# Reading the interface between a minibinder and SsrA-binding protein

The target is bacterial SsrA-binding protein, with this sequence: MKSISENREARHLYEILETYECGIELKGTEVKSVRAGKVNLRDGFARFKNGELYLLNVHISPHETASTYFNHDPRRSRRLLMHRAELRKLVGKVNQKGLSLVPLKMYFKGDWVKVLIGLGQGKKLHDKRQTLKERQEKREMERAVKHQD

The starting design is a 72-residue minibinder: DEEEEEEVSAEGQAAFARLKQLLQEAEEDADEELIERFLRVFRGYRRKFKGKGVQRRLQSLFIQFKRIISRQ

Co-folded model of the target and the binder:
Amino acid sequence: MKSISENREARHLYEILETYECGIELKGTEVKSVRAGKVNLRDGFARFKNGELYLLNVHISPHETASTYFNHDPRRSRRLLMHRAELRKLVGKVNQKGLSLVPLKMYFKGDWVKVLIGLGQGKKLHDKRQTLKERQEKREMERAVKHQD
Amino acid sequence: DEEEEEEVSAEGQAAFARLKQLLQEAEEDADEELIERFLRVFRGYRRKFKGKGVQRRLQSLFIQFKRIISRQ
């Protein structure tokens, strides 16, 4: 198993509940870039469309010598490949609890490129403005109770 | 102890408002064009604004976006 790219930010942003190893459909112009590790998983995510799973917003660098016509769109959506039974199970889980599917890493398994997809719940990021608003509302409510006269 | 507050420019405030508007549009129905527009705008702001607080808020909005479109 040989690592191609990792998404360390995703593990900070999400509590990862489950993981799924997927294949990925690549264009021929993408293969050399993938072997060179020219893949950025940051801010990537997966979603279902027409019963299939797609990986969005992942950057794979253009082929150095290919023309624009023959090259790939670096951030095109790409189909993820997994067993049908697993796919059905995953659909149900994603729909139920506001969970997200994020790429954790990309690697070679033999001659095949695999993507580890994490099913995760977004951690409570401290939005200081929202936290301050909640504290202010709590304080205002407490003041109203104490100063009712 | 109060949490650290980071200064957000008028430009940063406008960026958050623009992304929030796209989130509201996505709540009804997010087609491919809307998703691509959000992602393009989000990537631009991630590159442009470097503050730790701005980056955390951008990621919070992105998490909300992903949650909204996964329900569709």

The site centres on target strands carrying Y14, F45, R47 and K49, with D43, N57 and G98 in nearby loops. From the binder's second helix, E32 forms a salt bridge with target K49, I35 lies against target R47, and L39 meets target F45 and N57. Binder F42 and R46 both reach target D43. The binder's third helix runs alongside, with residues from Q59 to I69 touching target L13, Y14, D43, F45, R47 and G98.

All structures here are predictions, and every statement about binding is inferred from them, with nothing measured. Each round makes one or two replacements in the running best, which at first is the starting design.

## Round 1: F42->K and R43->L

Together, F42->K and R43->L are predicted to weaken binding greatly, and neither is kept. In the starting second helix, F42 rests against target D43, while R43 hydrogen-bonds to target N57 and touches target R75 despite their shared positive charge. The variant cannot be placed reliably on the target, so its contacts are unknown. Leucine's side chain cannot supply that hydrogen bond, which may contribute, but the two replacements are not separated.

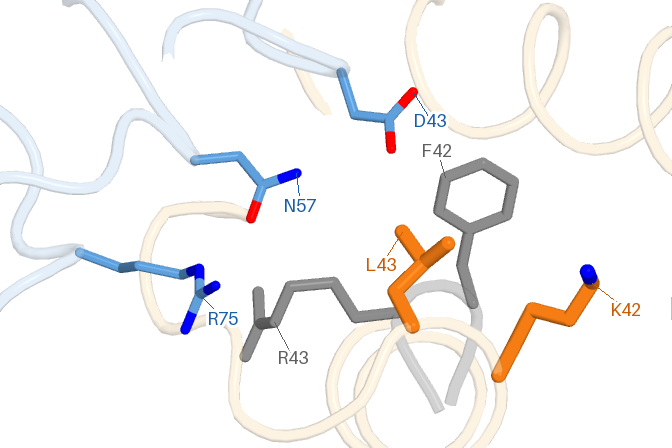
F42->K and R43->L laid onto the earlier design's pose near target D43, N57 and R75, with old side chains gray, new ones orange and target residues blue. Only one of the repeated predictions is pictured each time, with dashes for its possible hydrogen bonds; only those that persist from model to model count as bonds in the text.

## Round 2: E5->P

E5->P leaves predicted binding about the same and is not carried forward. Position 5 lies in the binder's acidic N-terminal tail, where neither glutamate nor proline holds a lasting contact with the target. Proline restricts the backbone, and the binder sits somewhat differently, but with no evident benefit.

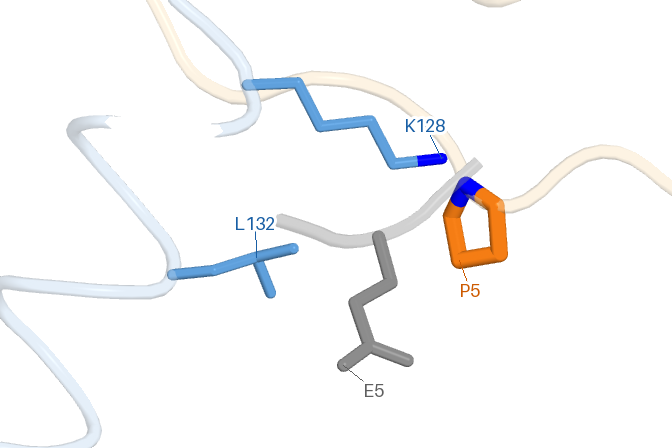
E5->P, shown with target K128 and L132.

## Round 3: I35->Y and R56->Q

With I35->Y and R56->Q, the design is less likely to bind, by the model, so the running best stands. Beforehand, I35 in the second helix leans on target R47, and R56 in the third only grazes target L125 and H126. No dependable arrangement emerges for the variant. Tyrosine might fit poorly beside target R47, or the lost positive charge might matter, but the contacts cannot settle this.

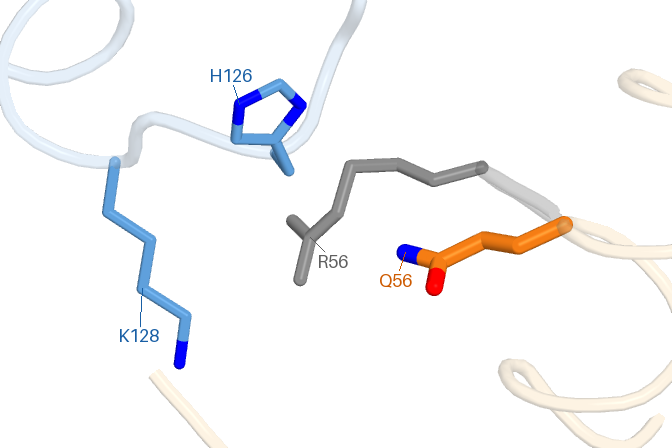
R56->Q, shown with target H126 and K128.

## Round 4: E3->D

Predicted binding is essentially unchanged by E3->D, which is set aside. The tail glutamate has no stable partner, and the aspartate merely brushes target L132. Shortening a side chain while keeping its charge is a small change, especially outside the main interface.

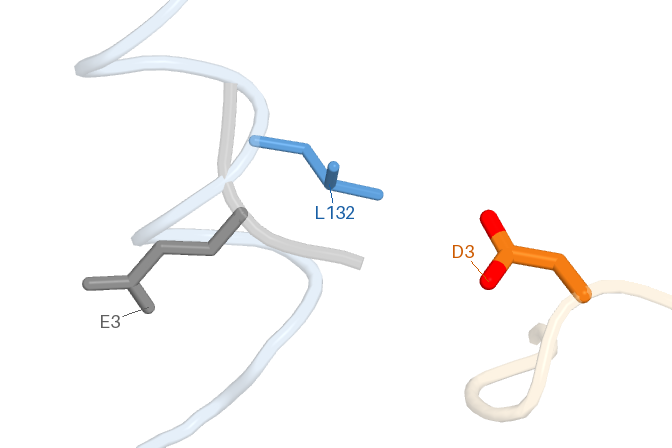
E3->D near target L132, with the old binder laid onto the new pose.

## Round 5: K66->Q

K66->Q is predicted to strengthen binding, and this variant becomes the running best. The lysine, in the third helix, hydrogen-bonds to target Y14 and lies against target F45. Glutamine keeps both interactions and adds a hydrogen bond to target S100. Its amide can both donate and accept hydrogen bonds, which plausibly suits these neighbouring hydroxyl groups.

The binder also moves. Its Q59 trades a hydrogen bond with target D43 for one with target Y14, its E4 forms a salt bridge with target R135, and its I69 settles against target R47 as I35 lets go. Binder R46 loses a salt bridge with target E9. The gain may therefore reflect more than the local change.

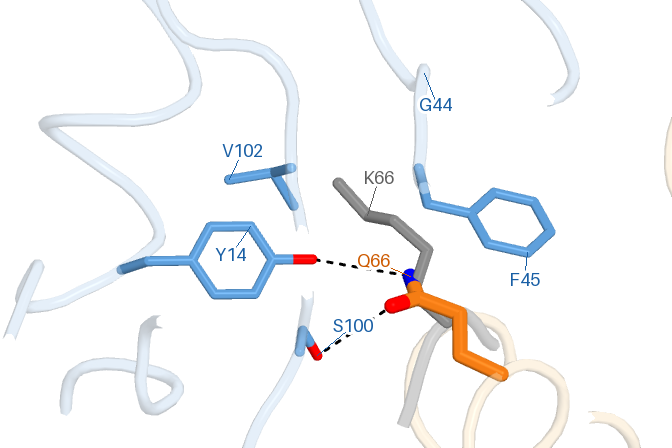
K66->Q among target Y14, G44, F45, S100 and V102.

## Round 6: D1->W and Q13->S

The pair D1->W and Q13->S makes the design about as likely to bind as before, by the model, and is dropped. At the tip of the tail, tryptophan reaches target E134 where aspartate had no regular partner. Binder position 13, in the first helix, makes no sustained contact either way. The binder repositions and its E4 loses the salt bridge to target R135, so tail contacts change without clear consequence.

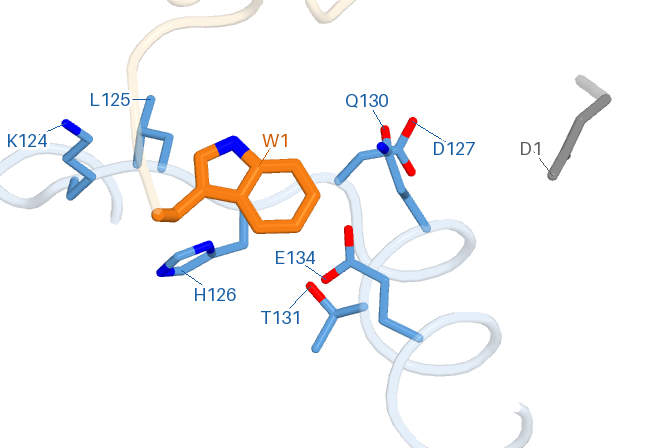
D1->W near target residues including Q130, T131 and E134, with the old binder laid onto the new pose.

## Round 7: K20->Y and F62->V

Combining K20->Y with F62->V makes binding far less likely, by the model, and both are discarded. K20, in the first helix, has no persistent target contact, whereas F62 in the third lies against target D43 and F45. The variant has no trustworthy placement. Position 62 is the likelier cause, since valine is short, branched near the backbone and poorly suited to helices, but an effect of K20->Y cannot be excluded.

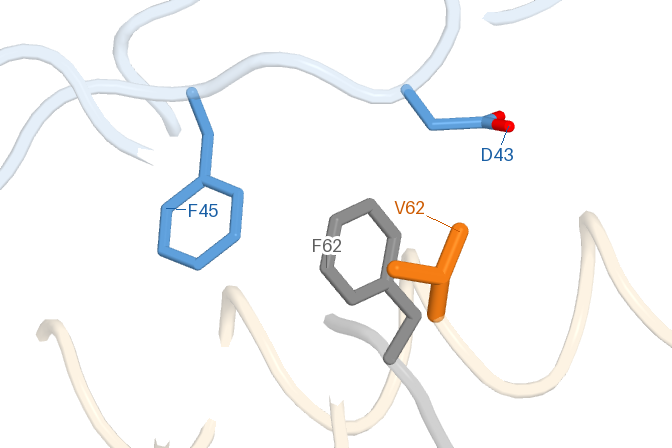
F62->V beside target D43 and F45.

## Round 8: E3->D

E3->D, now tried in the design carrying Q66, makes no appreciable difference to predicted binding and is not kept. Here the glutamate skims target L132 and the aspartate finds no regular partner. The binder moves and the salt bridge from its E4 to target R135 disappears again, suggesting that this bridge contributes little.

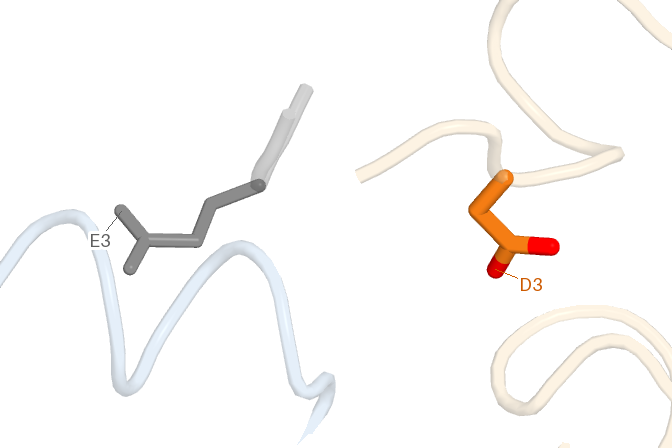
E3->D with the old binder laid onto the new pose and no target residue close enough to draw.

## Round 9: Q59->E

Q59->E is predicted to weaken binding sharply, leaving the running best in place. In the third helix, Q59 touches target L13 and hydrogen-bonds to target Y14. Glutamate keeps the former contact, loses the latter and brings a negative charge close to target E9. Because the two side chains are nearly the same shape, repulsion is a reasonable explanation.

As the binder readjusts, its I35 regains target R47 and its R46 regains target E9, while its E4 parts from target R135 and its I69 no longer lies against target R47.

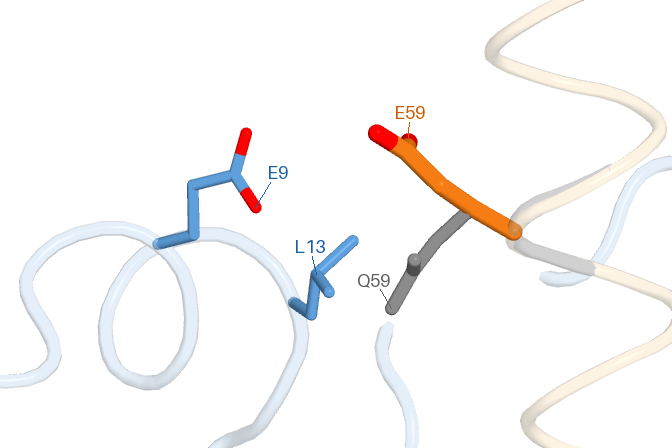
Q59->E near target E9 and L13, with the old binder laid onto the new pose.

## Round 10: S70->L

After S70->L, the design is more likely to bind, by the model, and the replacement joins Q66 in the running best. Serine, near the end of the third helix, only just reaches target R47, V94 and N95. Leucine nestles among target F48, V94, L99, S100 and L101. This patch is largely hydrophobic, so covering it with a nonpolar side chain probably explains the gain.

In the adjusted complex, binder I35 returns to target R47 and Q66 fits more closely against target S100. Binder E4 loses its bridge to target R135, and Q59 its hydrogen bond to target Y14, so neither appears essential.

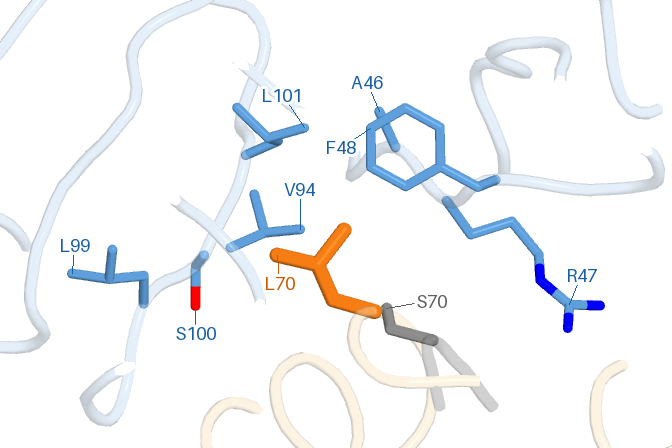
S70->L among target residues including F48, V94, L99, S100 and L101.

## Round 11: F42->H

F42->H has little effect on predicted binding and is not adopted. Phenylalanine rests against target D43, while histidine makes no consistent contact, and binder Q66 loses its close fit against target S100. The phenylalanine contact thus looks dispensable. By inference, round 1 reflects the new lysine, the change at binder position 43, or both, more than the simple loss of F42.

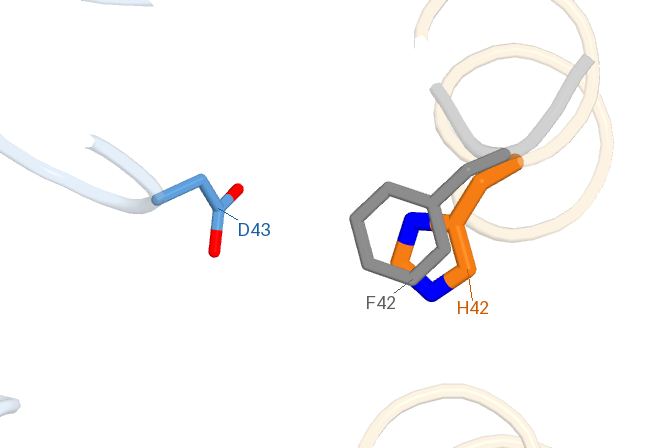
F42->H beside target D43.

## Round 12: Q59->L and L70->Y

Q59->L with L70->Y is predicted to weaken binding, so the running best is retained. Position 59 touches target L13 with either side chain. Tyrosine at 70 hydrogen-bonds to the backbone of target A46 and L101 and contacts R47, V94 and S100, but gives up target F48 and L99. Elsewhere, the second helix gains contact with target L56 and N57, while the third loosens at target G122 and S100.

New hydrogen bonds may not repay the loss of leucine's nonpolar fit, although Q59->L could also be responsible.

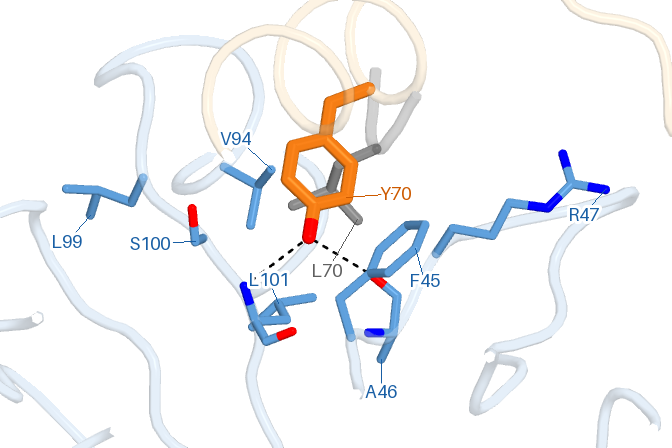
L70->Y among target residues including A46, R47, V94, S100 and L101.

## Round 13: F62->L and R67->A

Making F62->L and R67->A together is predicted to strengthen binding, and both enter the running best. In the third helix, leucine at 62 stays against target D43 but no longer reaches F45, and alanine at 67 touches target G98 as arginine did. Binder I63 loses contact with target G122.

These contacts do not explain the gain. Removing a positive charge near target K97 could help, and leucine suits a helix better than the valine of round 7, but neither replacement can be credited alone.

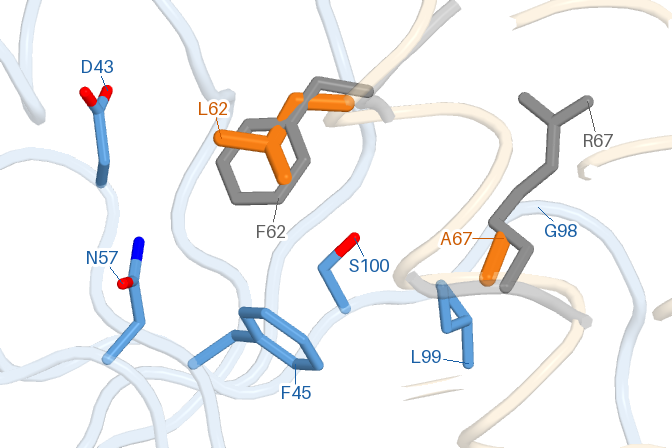
F62->L and R67->A, shown with target D43, F45, N57, G98, L99 and S100.

## Round 14: I35->F and R71->Y

By the model, I35->F plus R71->Y makes the design less likely to bind, and the pair is rejected. Phenylalanine at 35 meets target R47 as isoleucine does. At the end of the third helix, tyrosine removes a positive charge beside target K97, keeps touching that residue and also reaches target Q96. Binder I69 gains contact with target F45.

The contacts look favorable and leave the loss unexplained. As in round 3, an aromatic ring at 35 accompanies a setback, though again alongside another replacement.

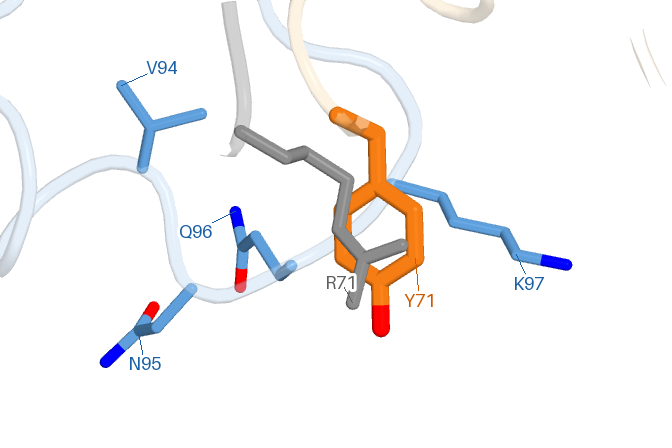
R71->Y near target V94, N95, Q96 and K97.

## Round 15: E3->D and E4->D

With E3->D and E4->D, predicted binding stays about level, and the running best is unchanged. Neither tail position engages the target consistently before or after, and both keep their negative charge, so the interface has little to respond to.

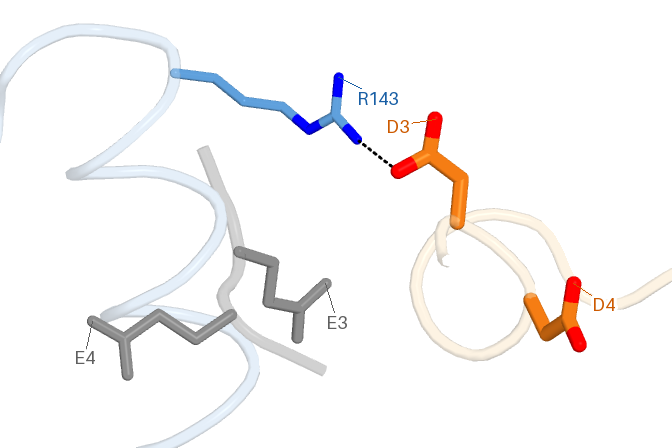
E3->D and E4->D with target R143, the old binder laid onto the new pose.

## Round 16: E32->D

E32->D is predicted neither to strengthen nor to weaken binding appreciably, so glutamate stays. This second-helix residue forms salt bridges with target R47 and K49 and lies against the latter. Aspartate preserves all of this, suggesting that the basic patch accepts either length of acidic side chain.

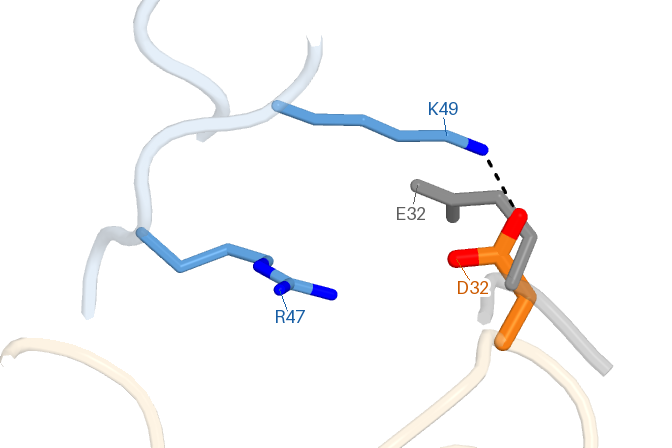
E32->D beside target R47 and K49.

## Round 17: E4->D

On its own, E4->D leaves the design about equally likely to bind, by the model, and is not retained. Neither acid holds on to the target from this tail position, in agreement with round 15.

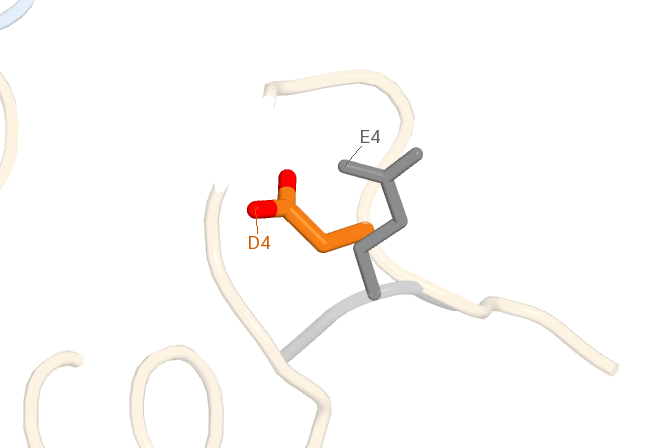
E4->D, with no target residue close enough to draw.

## Round 18: Q59->L and L70->A

Pairing Q59->L with L70->A is predicted to weaken binding, and neither goes forward. Leucine at 59 keeps the contact with target L13. Alanine at 70 only grazes target V94, N95 and L99, leaving much of the hydrophobic patch uncovered. The binder moves, loosening at target K97, G98 and S100 while its I69 meets target F45.

Losing L70 is a plausible cause, given round 10. However, Q59->L appears both here and in round 12, so it may contribute to both losses.

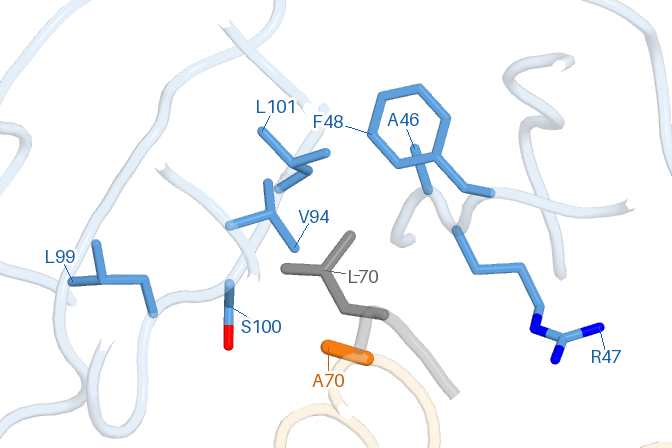
L70->A among target residues including F48, V94, L99, S100 and L101.

## Round 19: A67->N

A67->N produces no clear change in predicted binding, and alanine remains. Asparagine keeps alanine's contact with target G98 and adds hydrogen bonds to target S100 and the backbone of target L99. Polar groups must give up bonds to water to pair with each other, which may be why the additions bring no net benefit.

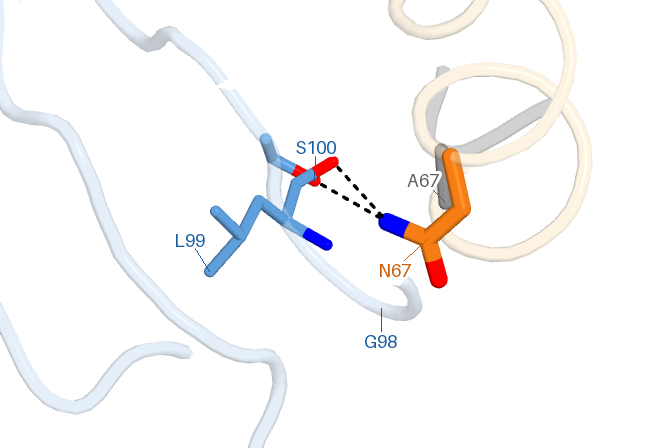
A67->N beside target G98, L99 and S100.

## The overall best

The overall best is the design from round 13, carrying F62->L, K66->Q, R67->A and S70->L. By the model, it is far more likely to bind than the starting design, and its interface is predicted with confidence.

Its sequence is: DEEEEEEVSAEGQAAFARLKQLLQEAEEDADEELIERFLRVFRGYRRKFKGKGVQRRLQSLLIQFQAIILRQ

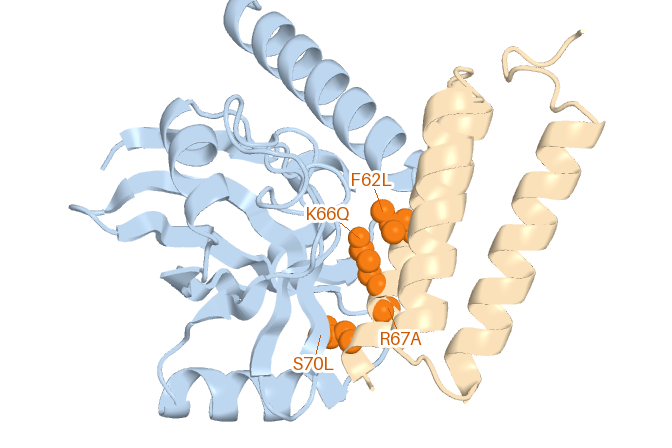
The whole final complex, with the target pale blue, the binder pale orange and side chains that differ from the start as orange spheres.

## What this target wants from a binder

The predictions favor two helices laid across the surface around target F45. The clearest preferences are in the third helix: leucine at binder position 70 for the hydrophobic patch of target F48, V94, L99 and L101, and glutamine at 66 to hydrogen-bond with target Y14 and S100. Leucine at 62 and alanine at 67 are favored as a pair, with asparagine also tolerated at 67.

In the second helix, the favored design places an acid of either length at 32 against target R47 and K49, with aliphatic I35 meeting target R47 and L39 meeting target F45. Binder R43 bonds to target N57 and R46 to target D43, though neither arginine is tested alone. Position 42 accepts phenylalanine or histidine.

The predictions argue most directly against a negative charge at binder position 59, near target E9, where neutral glutamine is preferred. Paired replacements give less certain warnings against aromatic residues at 35, lysine at 42 with leucine at 43, leucine at 59, valine at 62, and alanine or tyrosine at 70. The tail replacements tried make little difference, and extra contacts alone do not ensure stronger predicted binding.